# Redesigning a minibinder against the ferric uptake regulator

Our target is a Fur family ferric uptake regulator from Actinomycetes.

Target sequence: MKRMTKQRQAIWELLRTEKNFLSAQEVHDLLDQSGESIGLATVYRNLQALANNGSVDVLRLEKSETQLFRYCAENVHHHHIVCRSCGKTVEISGAGIEEWADGIADEHGFTRVSHSFEIFGLCSECTLNENE

Starting binder: PTPDEREFARIAARAMERGYSERELFDLWARFLRARGLPPATRRSFRRIQRILARPYPRARQRWLELMAAREEAAEQ

The predicted pose of the binder on its target:
Amino acid sequence: MKRMTKQRQAIWELLRTEKNFLSAQEVHDLLDQSGESIGLATVYRNLQALANNGSVDVLRLEKSETQLFRYCAENVHHHHIVCRSCGKTVEISGAGIEEWADGIADEHGFTRVSHSFEIFGLCSECTLNENE
Amino acid sequence: PTPDEREFARIAARAMERGYSERELFDLWARFLRARGLPPATRRSFRRIQRILARPYPRARQRWLELMAAREEAAEQ
């Protein structure tokens, strides 16, 4: 509805090409490498705006409180397993979950439902680091 | 990170908690390097040190980022 600023558009386009969740620092660094010199605080503000309007997904890591951002396609539901320490993210199959969710919605008379499903844990690399 | 970079990260964590701006952090980094006879601060070295700051002090970094964003928002009004 509202027109995006040039800076917000650049950030959104970057996220559309990336596979994983990114921190504001990572977005800033990638933009700077491509010749887009946008201040870190400005990058963060635009990521928040995109999250608030539903254009990106946001995760907050448990221990660090760091926020991570990922492009959110309107017509795609994503299921992920996420390392709560480093943010490593793997897309997982949701076929069984979709059937279960649809069944619950039908059971309770809900329509136009949506959902998100993430598993949080430690990846093998981070598990090794914590067991030191 | 080098020993000097780790030491600066501790100093910078306190500066972030006190609400130093990004420019003030750059100036602090520049002064730190001069005091130790190290090569002058550059945009590249400052980008590197900013990435390093997030590792050992991620909560301070996140809260600092929230503060900087709030200040930028207020300045536009």
């Amino acid at each position: 509805m509202k027109r995006m600023t040039k800076q917000r558009q650049a950030i959104w386009e970057l996220l559309r090409t990336e596979k994983n969740f990114l921190s504001a620092q990572e977005v800033h660094d990638l933009l700077d490498q491509s010749g887009e010199s946008i201040g870190l605080a400005t990058v963060y503000r635009n990521l928040q705006a995109l999250a608030n309007n539903g254009s990106v997904d946001v995760l907050r890591l448990e221990k660090s409180e760091t926020q991570l951002f990922r492009y959110c396609a309107e017509n795609v539901h994503h299921h992920h397993i996420v390392c709560r320490s480093c943010g490593k993210t793997v897309e997982i199959s949701g076929a069984g979950i979709e059937e279960w969710a649809d069944g619950i919605a039908d059971e309770h008379g809900f329509t136009r439902v949506s959902h998100s499903f993430e598993i949080f844990g430690l990846c093998s690399e981070c598990t090794l680091n914590e067991n030191e | 990170p080098t020993p000097d970079e780790r030491e600066f990260a501790r100093i910078a964590a306190r500066a972030m908690e006190r609400g130093y701006s990004e420019r003030e952090l750059f100036d602090l980094w520049a002064r730190f390097l001069r005091a130790r006879g190290l090569p002058p601060a550059t945009r590249r070295s400052f980008r590197r040190i900013q990435r390093i700051l997030a590792r050992p002090y991620p909560r301070a970094r996140q809260r600092w980022l929230e503060l900087m964003a709030a200040r930028e928002e207020a300045a536009e009004q």

Every structure and every effect on binding here is a computational prediction, with nothing measured.

## 1. R51E

So, the R51E mutant versus the starting design: the mutant is predicted to bind far more weakly. R51, on binder helix 3, rests against target Q25 and forms a salt bridge with target D29. With glutamate, the binder has no reliable placement, probably because an acid now faces an acid.

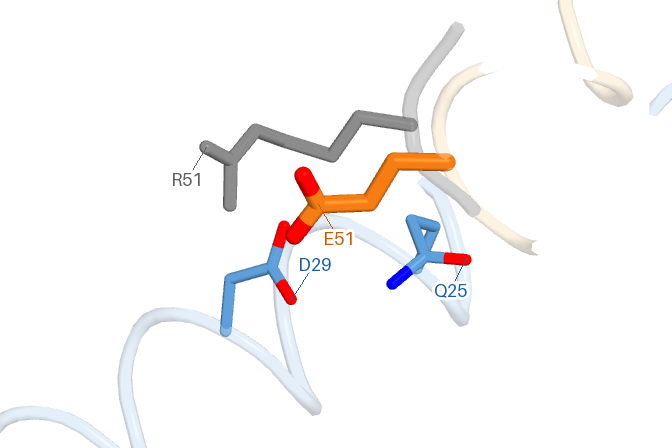
R51E beside target Q25 and D29, with the old side chain gray, the new one orange and target residues blue. These views use one predicted model apiece and draw its polar contacts as dashes; the text counts only contacts that most of the models share.

## 2. E73F

Bottom line on E73F: much poorer predicted binding. E73, on binder helix 4, forms a salt bridge with target R45. Phenylalanine offers bulk but no charge, and the modelled complex becomes uncertain.

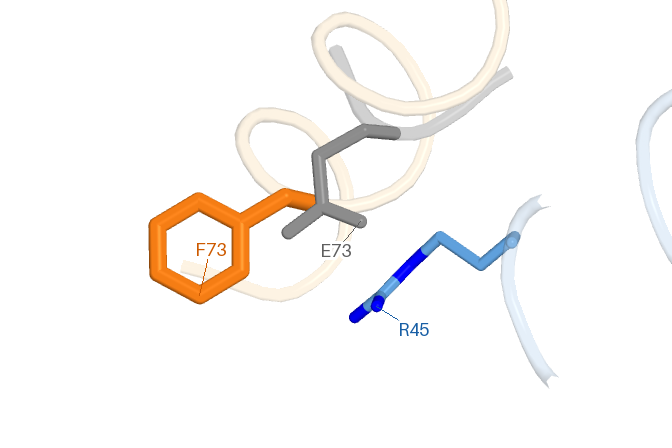
E73F beside target R45.

## 3. E73Q

E73Q is predicted to be strongly unfavorable for binding. Glutamine has nearly the shape of glutamate, yet again no convincing complex emerges. Both substitutions here remove the charge facing target R45, so we can infer that this charge matters to the starting design.

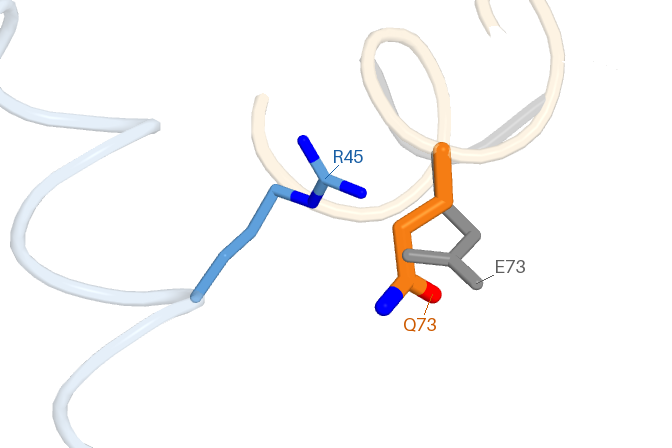
E73Q laid onto the earlier design's pose, with target R45.

## 4. R59E

R59E versus the best design so far, still our starting one: far weaker, by prediction. R59, on binder helix 4, hydrogen-bonds to the backbone of target K63, touches S64 and pairs with E65. The mutant finds no dependable pose, plausibly because target E65 repels the new acid.

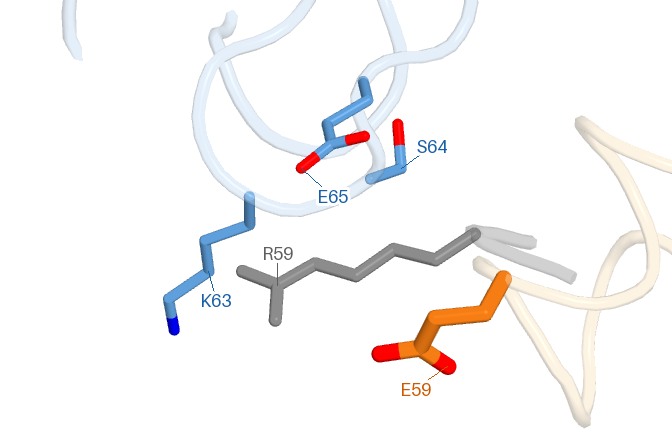
R59E superimposed on the earlier design's pose, with target K63, S64 and E65.

## 5. E22P

As a result of E22P, predicted affinity toward the target drops. E22, on binder helix 2, only grazes target L40, yet the mutant cannot be placed with confidence. That faint contact explains little; perhaps proline, lacking a backbone NH, disturbs the helix.

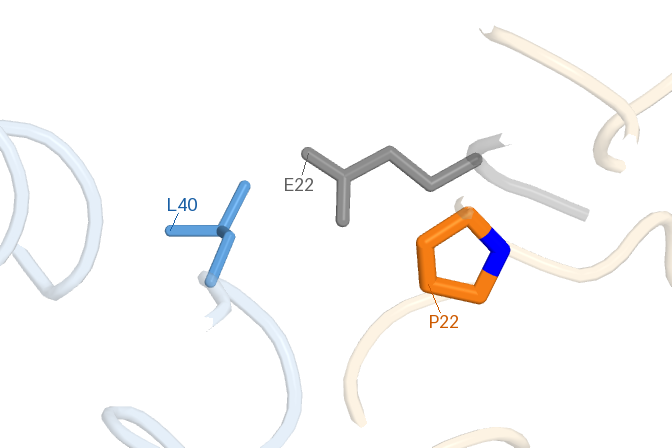
E22P beside target L40.

## 6. E66Q

So, E66Q against the best design so far: the mutant is expected to bind much more weakly. E66, on binder helix 4, lies against target Y44 and forms a salt bridge with target R60. Glutamine leaves the docking uncertain, which suggests that similar shape cannot replace the charge.

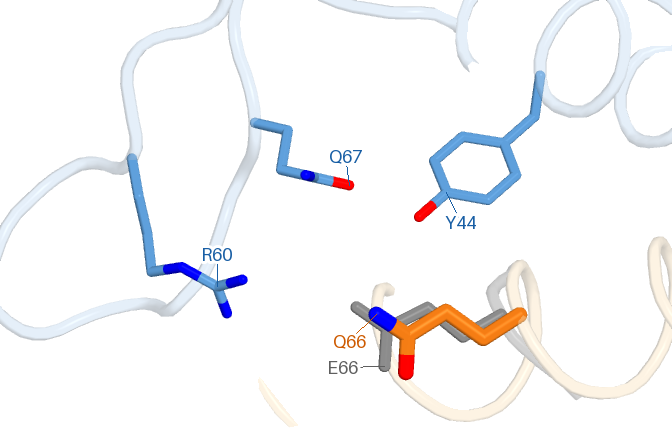
E66Q with target Y44, R60 and Q67.

## 7. R61Q

Bottom line on R61Q: improved predicted binding. At this spot on binder helix 4, both arginine and glutamine hydrogen-bond to target Q25, so look at what changes elsewhere. Binder E22 gains a hydrogen bond to the backbone of target L40, while binder R47 and Q62 settle against target H28 and Q67, respectively. Some packing on target S64, R45 and A41 goes away.

The shorter, neutral side chain may let the binder seat better while preserving the bond. We carry R61Q forward.

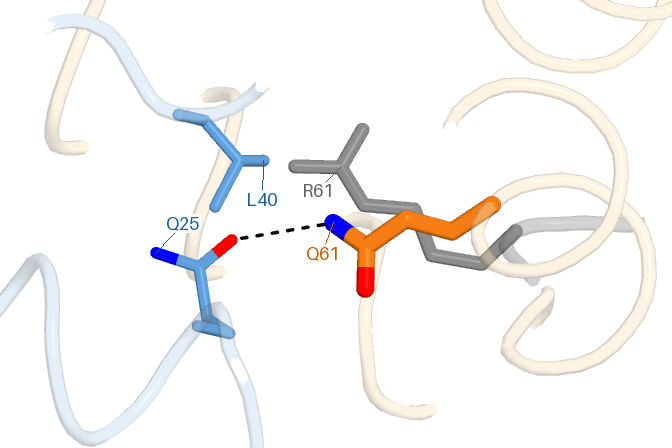
R61Q with target Q25 and L40.

## 8. A54L

A54L is computed to be highly unfavorable for binding. A54, on binder helix 3, just brushes target Q25, whereas leucine presses against it. Binder W64 also reaches target L40, but binder Q62 and R63 lose their hold on target E65, including the R63 salt bridge. The added bulk may be nudging the binder out of position.

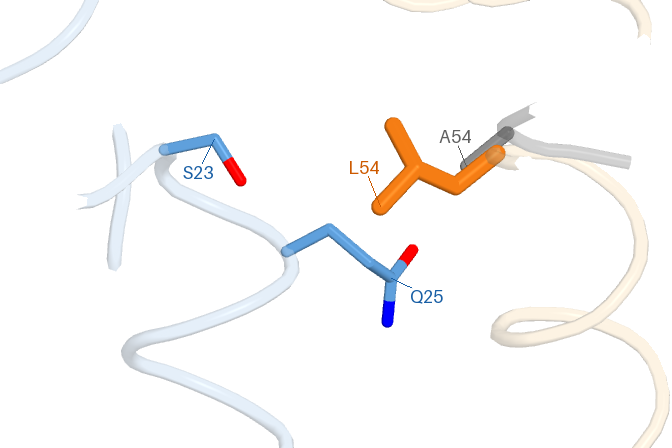
A54L with target S23 and Q25.

## 9. T42S

T42S versus the best design so far: roughly equivalent in predicted binding. This position lies in a binder loop, and neither side chain keeps a lasting contact with the target, which probably explains why removing a methyl group matters so little. We keep threonine.

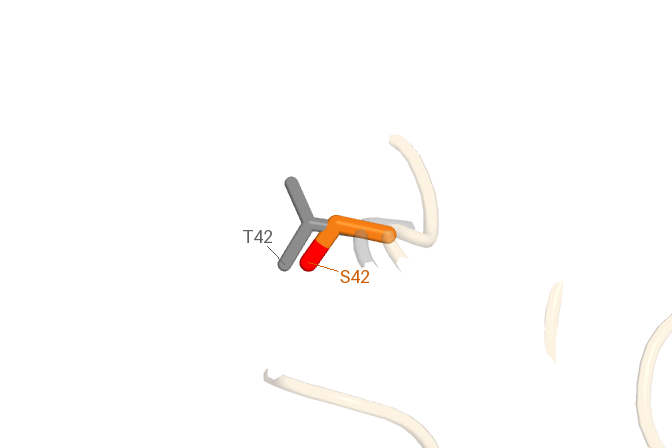
T42S, with no target residue near enough to draw.

## 10. P56D

As a result of P56D, predicted affinity toward the target rises sharply. Neither proline nor aspartate, at the end of binder helix 3, touches the target consistently. What changes is binder E22, which now nestles against target G39 and L40 and hydrogen-bonds to the backbone of A41.

Replacing the rigid proline may let the helices adjust, though the local contacts do not explain the gain. We carry P56D forward alongside R61Q.

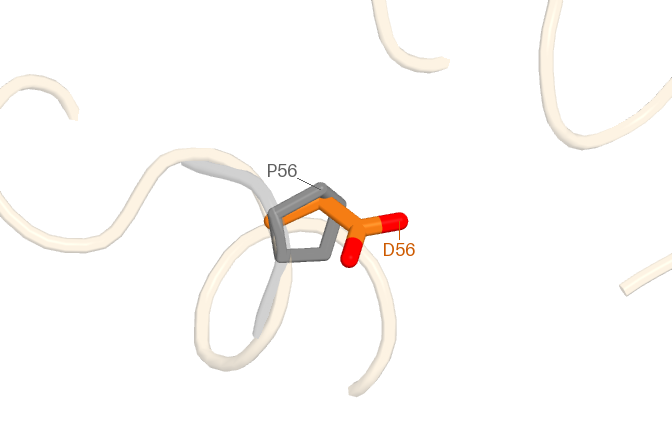
P56D, with no target residue close enough to show.

## 11. P58E

So, the P58E mutant versus the best design so far: it is predicted to bind far more weakly. P58, at the start of binder helix 4, sits against target S64. Glutamate adds hydrogen bonds to S64 and the backbone of target E65, and the far end of the helix gains contacts with target T42 and R45.

But binder R59 loses its bond to target K63, and binder Q50 and R51 stop packing against target L40 and D29. Apparently the new contacts do not make up for the old.

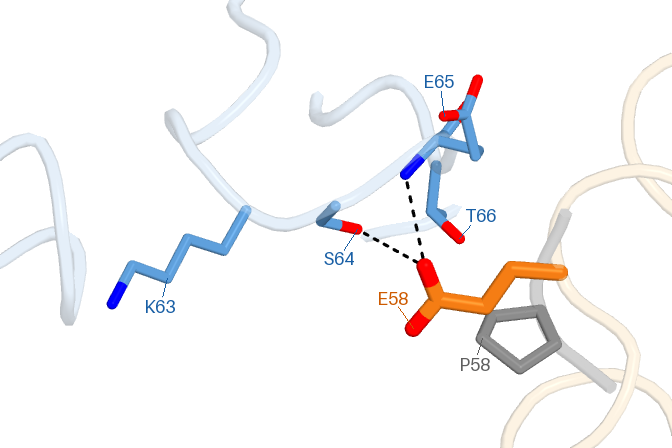
P58E with target K63, S64, E65 and T66.

## 12. E22K

Bottom line on E22K: much poorer computed binding. Binder E22 now hydrogen-bonds to the backbone of target L40 and A41, whereas lysine merely skims G39. Binder Q50 and R63 also let go of target L40 and E65. Backbone NH groups need an acceptor, so the likely problem is that lysine's side chain can only donate.

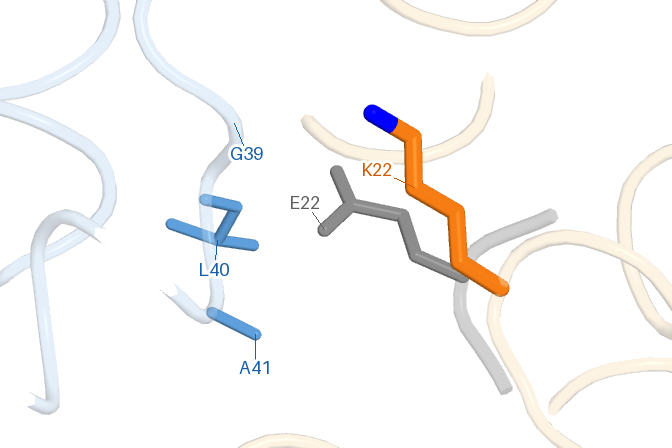
E22K with target G39, L40 and A41.

## 13. E66W

E66W is expected to be very unfavorable for binding. Tryptophan lies against target Y44 and E65 and even hydrogen-bonds to Y44, but the salt bridge to target R60 is gone. Together with E66Q, this points to a need for negative charge here.

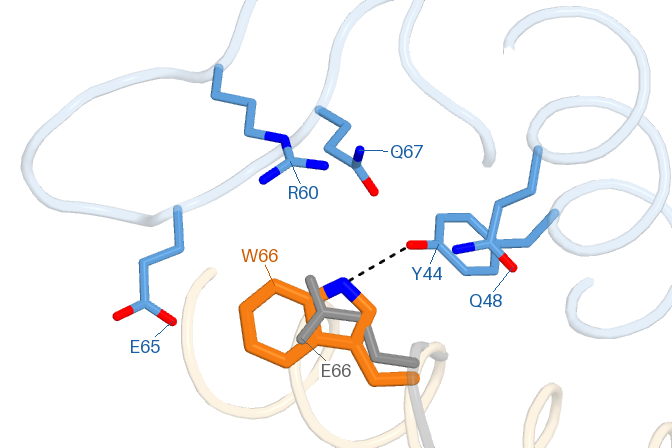
E66W with target Y44, Q48, R60, E65 and Q67.

## 14. P58N

P58N versus the best design so far: much weaker, as modelled. Asparagine trades proline's packing on target S64 for a hydrogen bond, and binder A69 and E72 gain contacts with target R45 and T42. Meanwhile binder Q50, R59 and Q62 lose contacts with target L40, K63 and T66, respectively. The resemblance to P58E suggests that proline helps position helix 4.

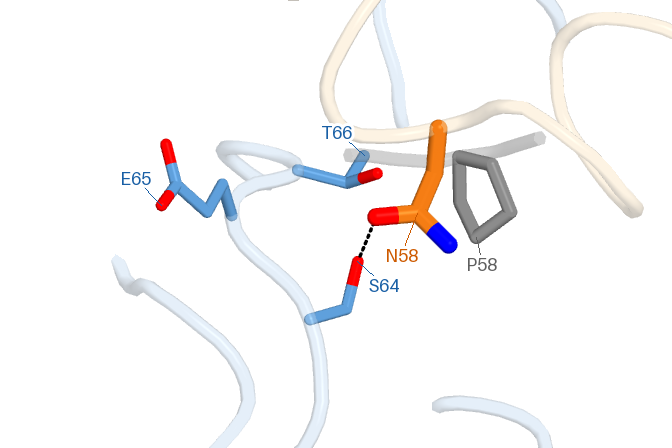
P58N with target S64, E65 and T66.

## 15. M68Y

As a result of M68Y, predicted affinity toward the target falls. Methionine and tyrosine, on binder helix 4, both rest on target A41, so the contacts offer no explanation. A flexible chain may simply fit there better than a rigid ring.

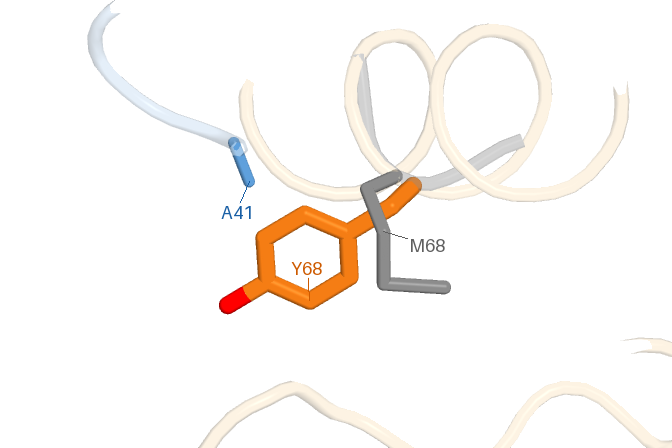
M68Y beside target A41.

## 16. E22R

So, E22R against the best design so far: the mutant is predicted to bind far more weakly. Arginine keeps none of glutamate's contacts with target G39, L40 and A41, although binder E72 gains a salt bridge with target R45. As with lysine, a positive donor seems ill suited to this stretch of backbone.

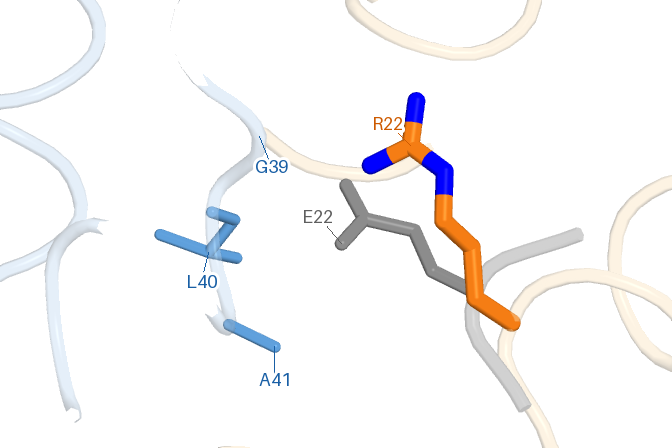
E22R with target G39, L40 and A41.

## What this target wants

The best design overall is P56D+R61Q, with a confidently modelled interface and far better predicted binding than the start.

Final binder: PTPDEREFARIAARAMERGYSERELFDLWARFLRARGLPPATRRSFRRIQRILARDYPRAQQRWLELMAAREEAAEQ

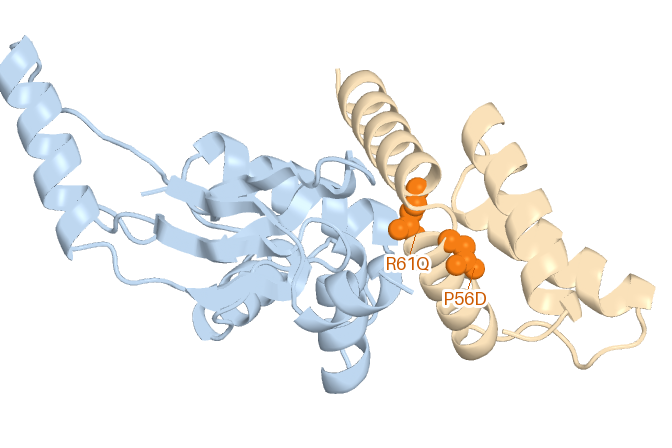
The final complex, with the target pale blue, the binder pale orange and the P56D+R61Q side chains as orange spheres.

First, the predictions favor matched charges along binder helices 3 and 4: R47, R51, R59 and R63 facing target D32, D29 and E65, and binder E66 facing target R60. They also favor keeping binder E73, though it was varied only in the starting design and its salt bridge to target R45 is absent from the final model.

Second, they favor an acceptor at binder position 22 for the backbone of target L40 and A41, and glutamine at 61 for target Q25. Binder Q62, L65 and A69 gather around target Y44, but were never varied.

Third, they favor proline at binder position 58, a small alanine at 54, methionine at 68 and, away from the contact surface, aspartate over proline at 56.

What should we avoid? The predictions disfavor reversing or neutralizing the paired charges, placing proline or a positive residue at 22, and adding bulk at 54 or 68. And an extra hydrogen bond, as at 58 or 66, appears to be a poor trade when established contacts are lost.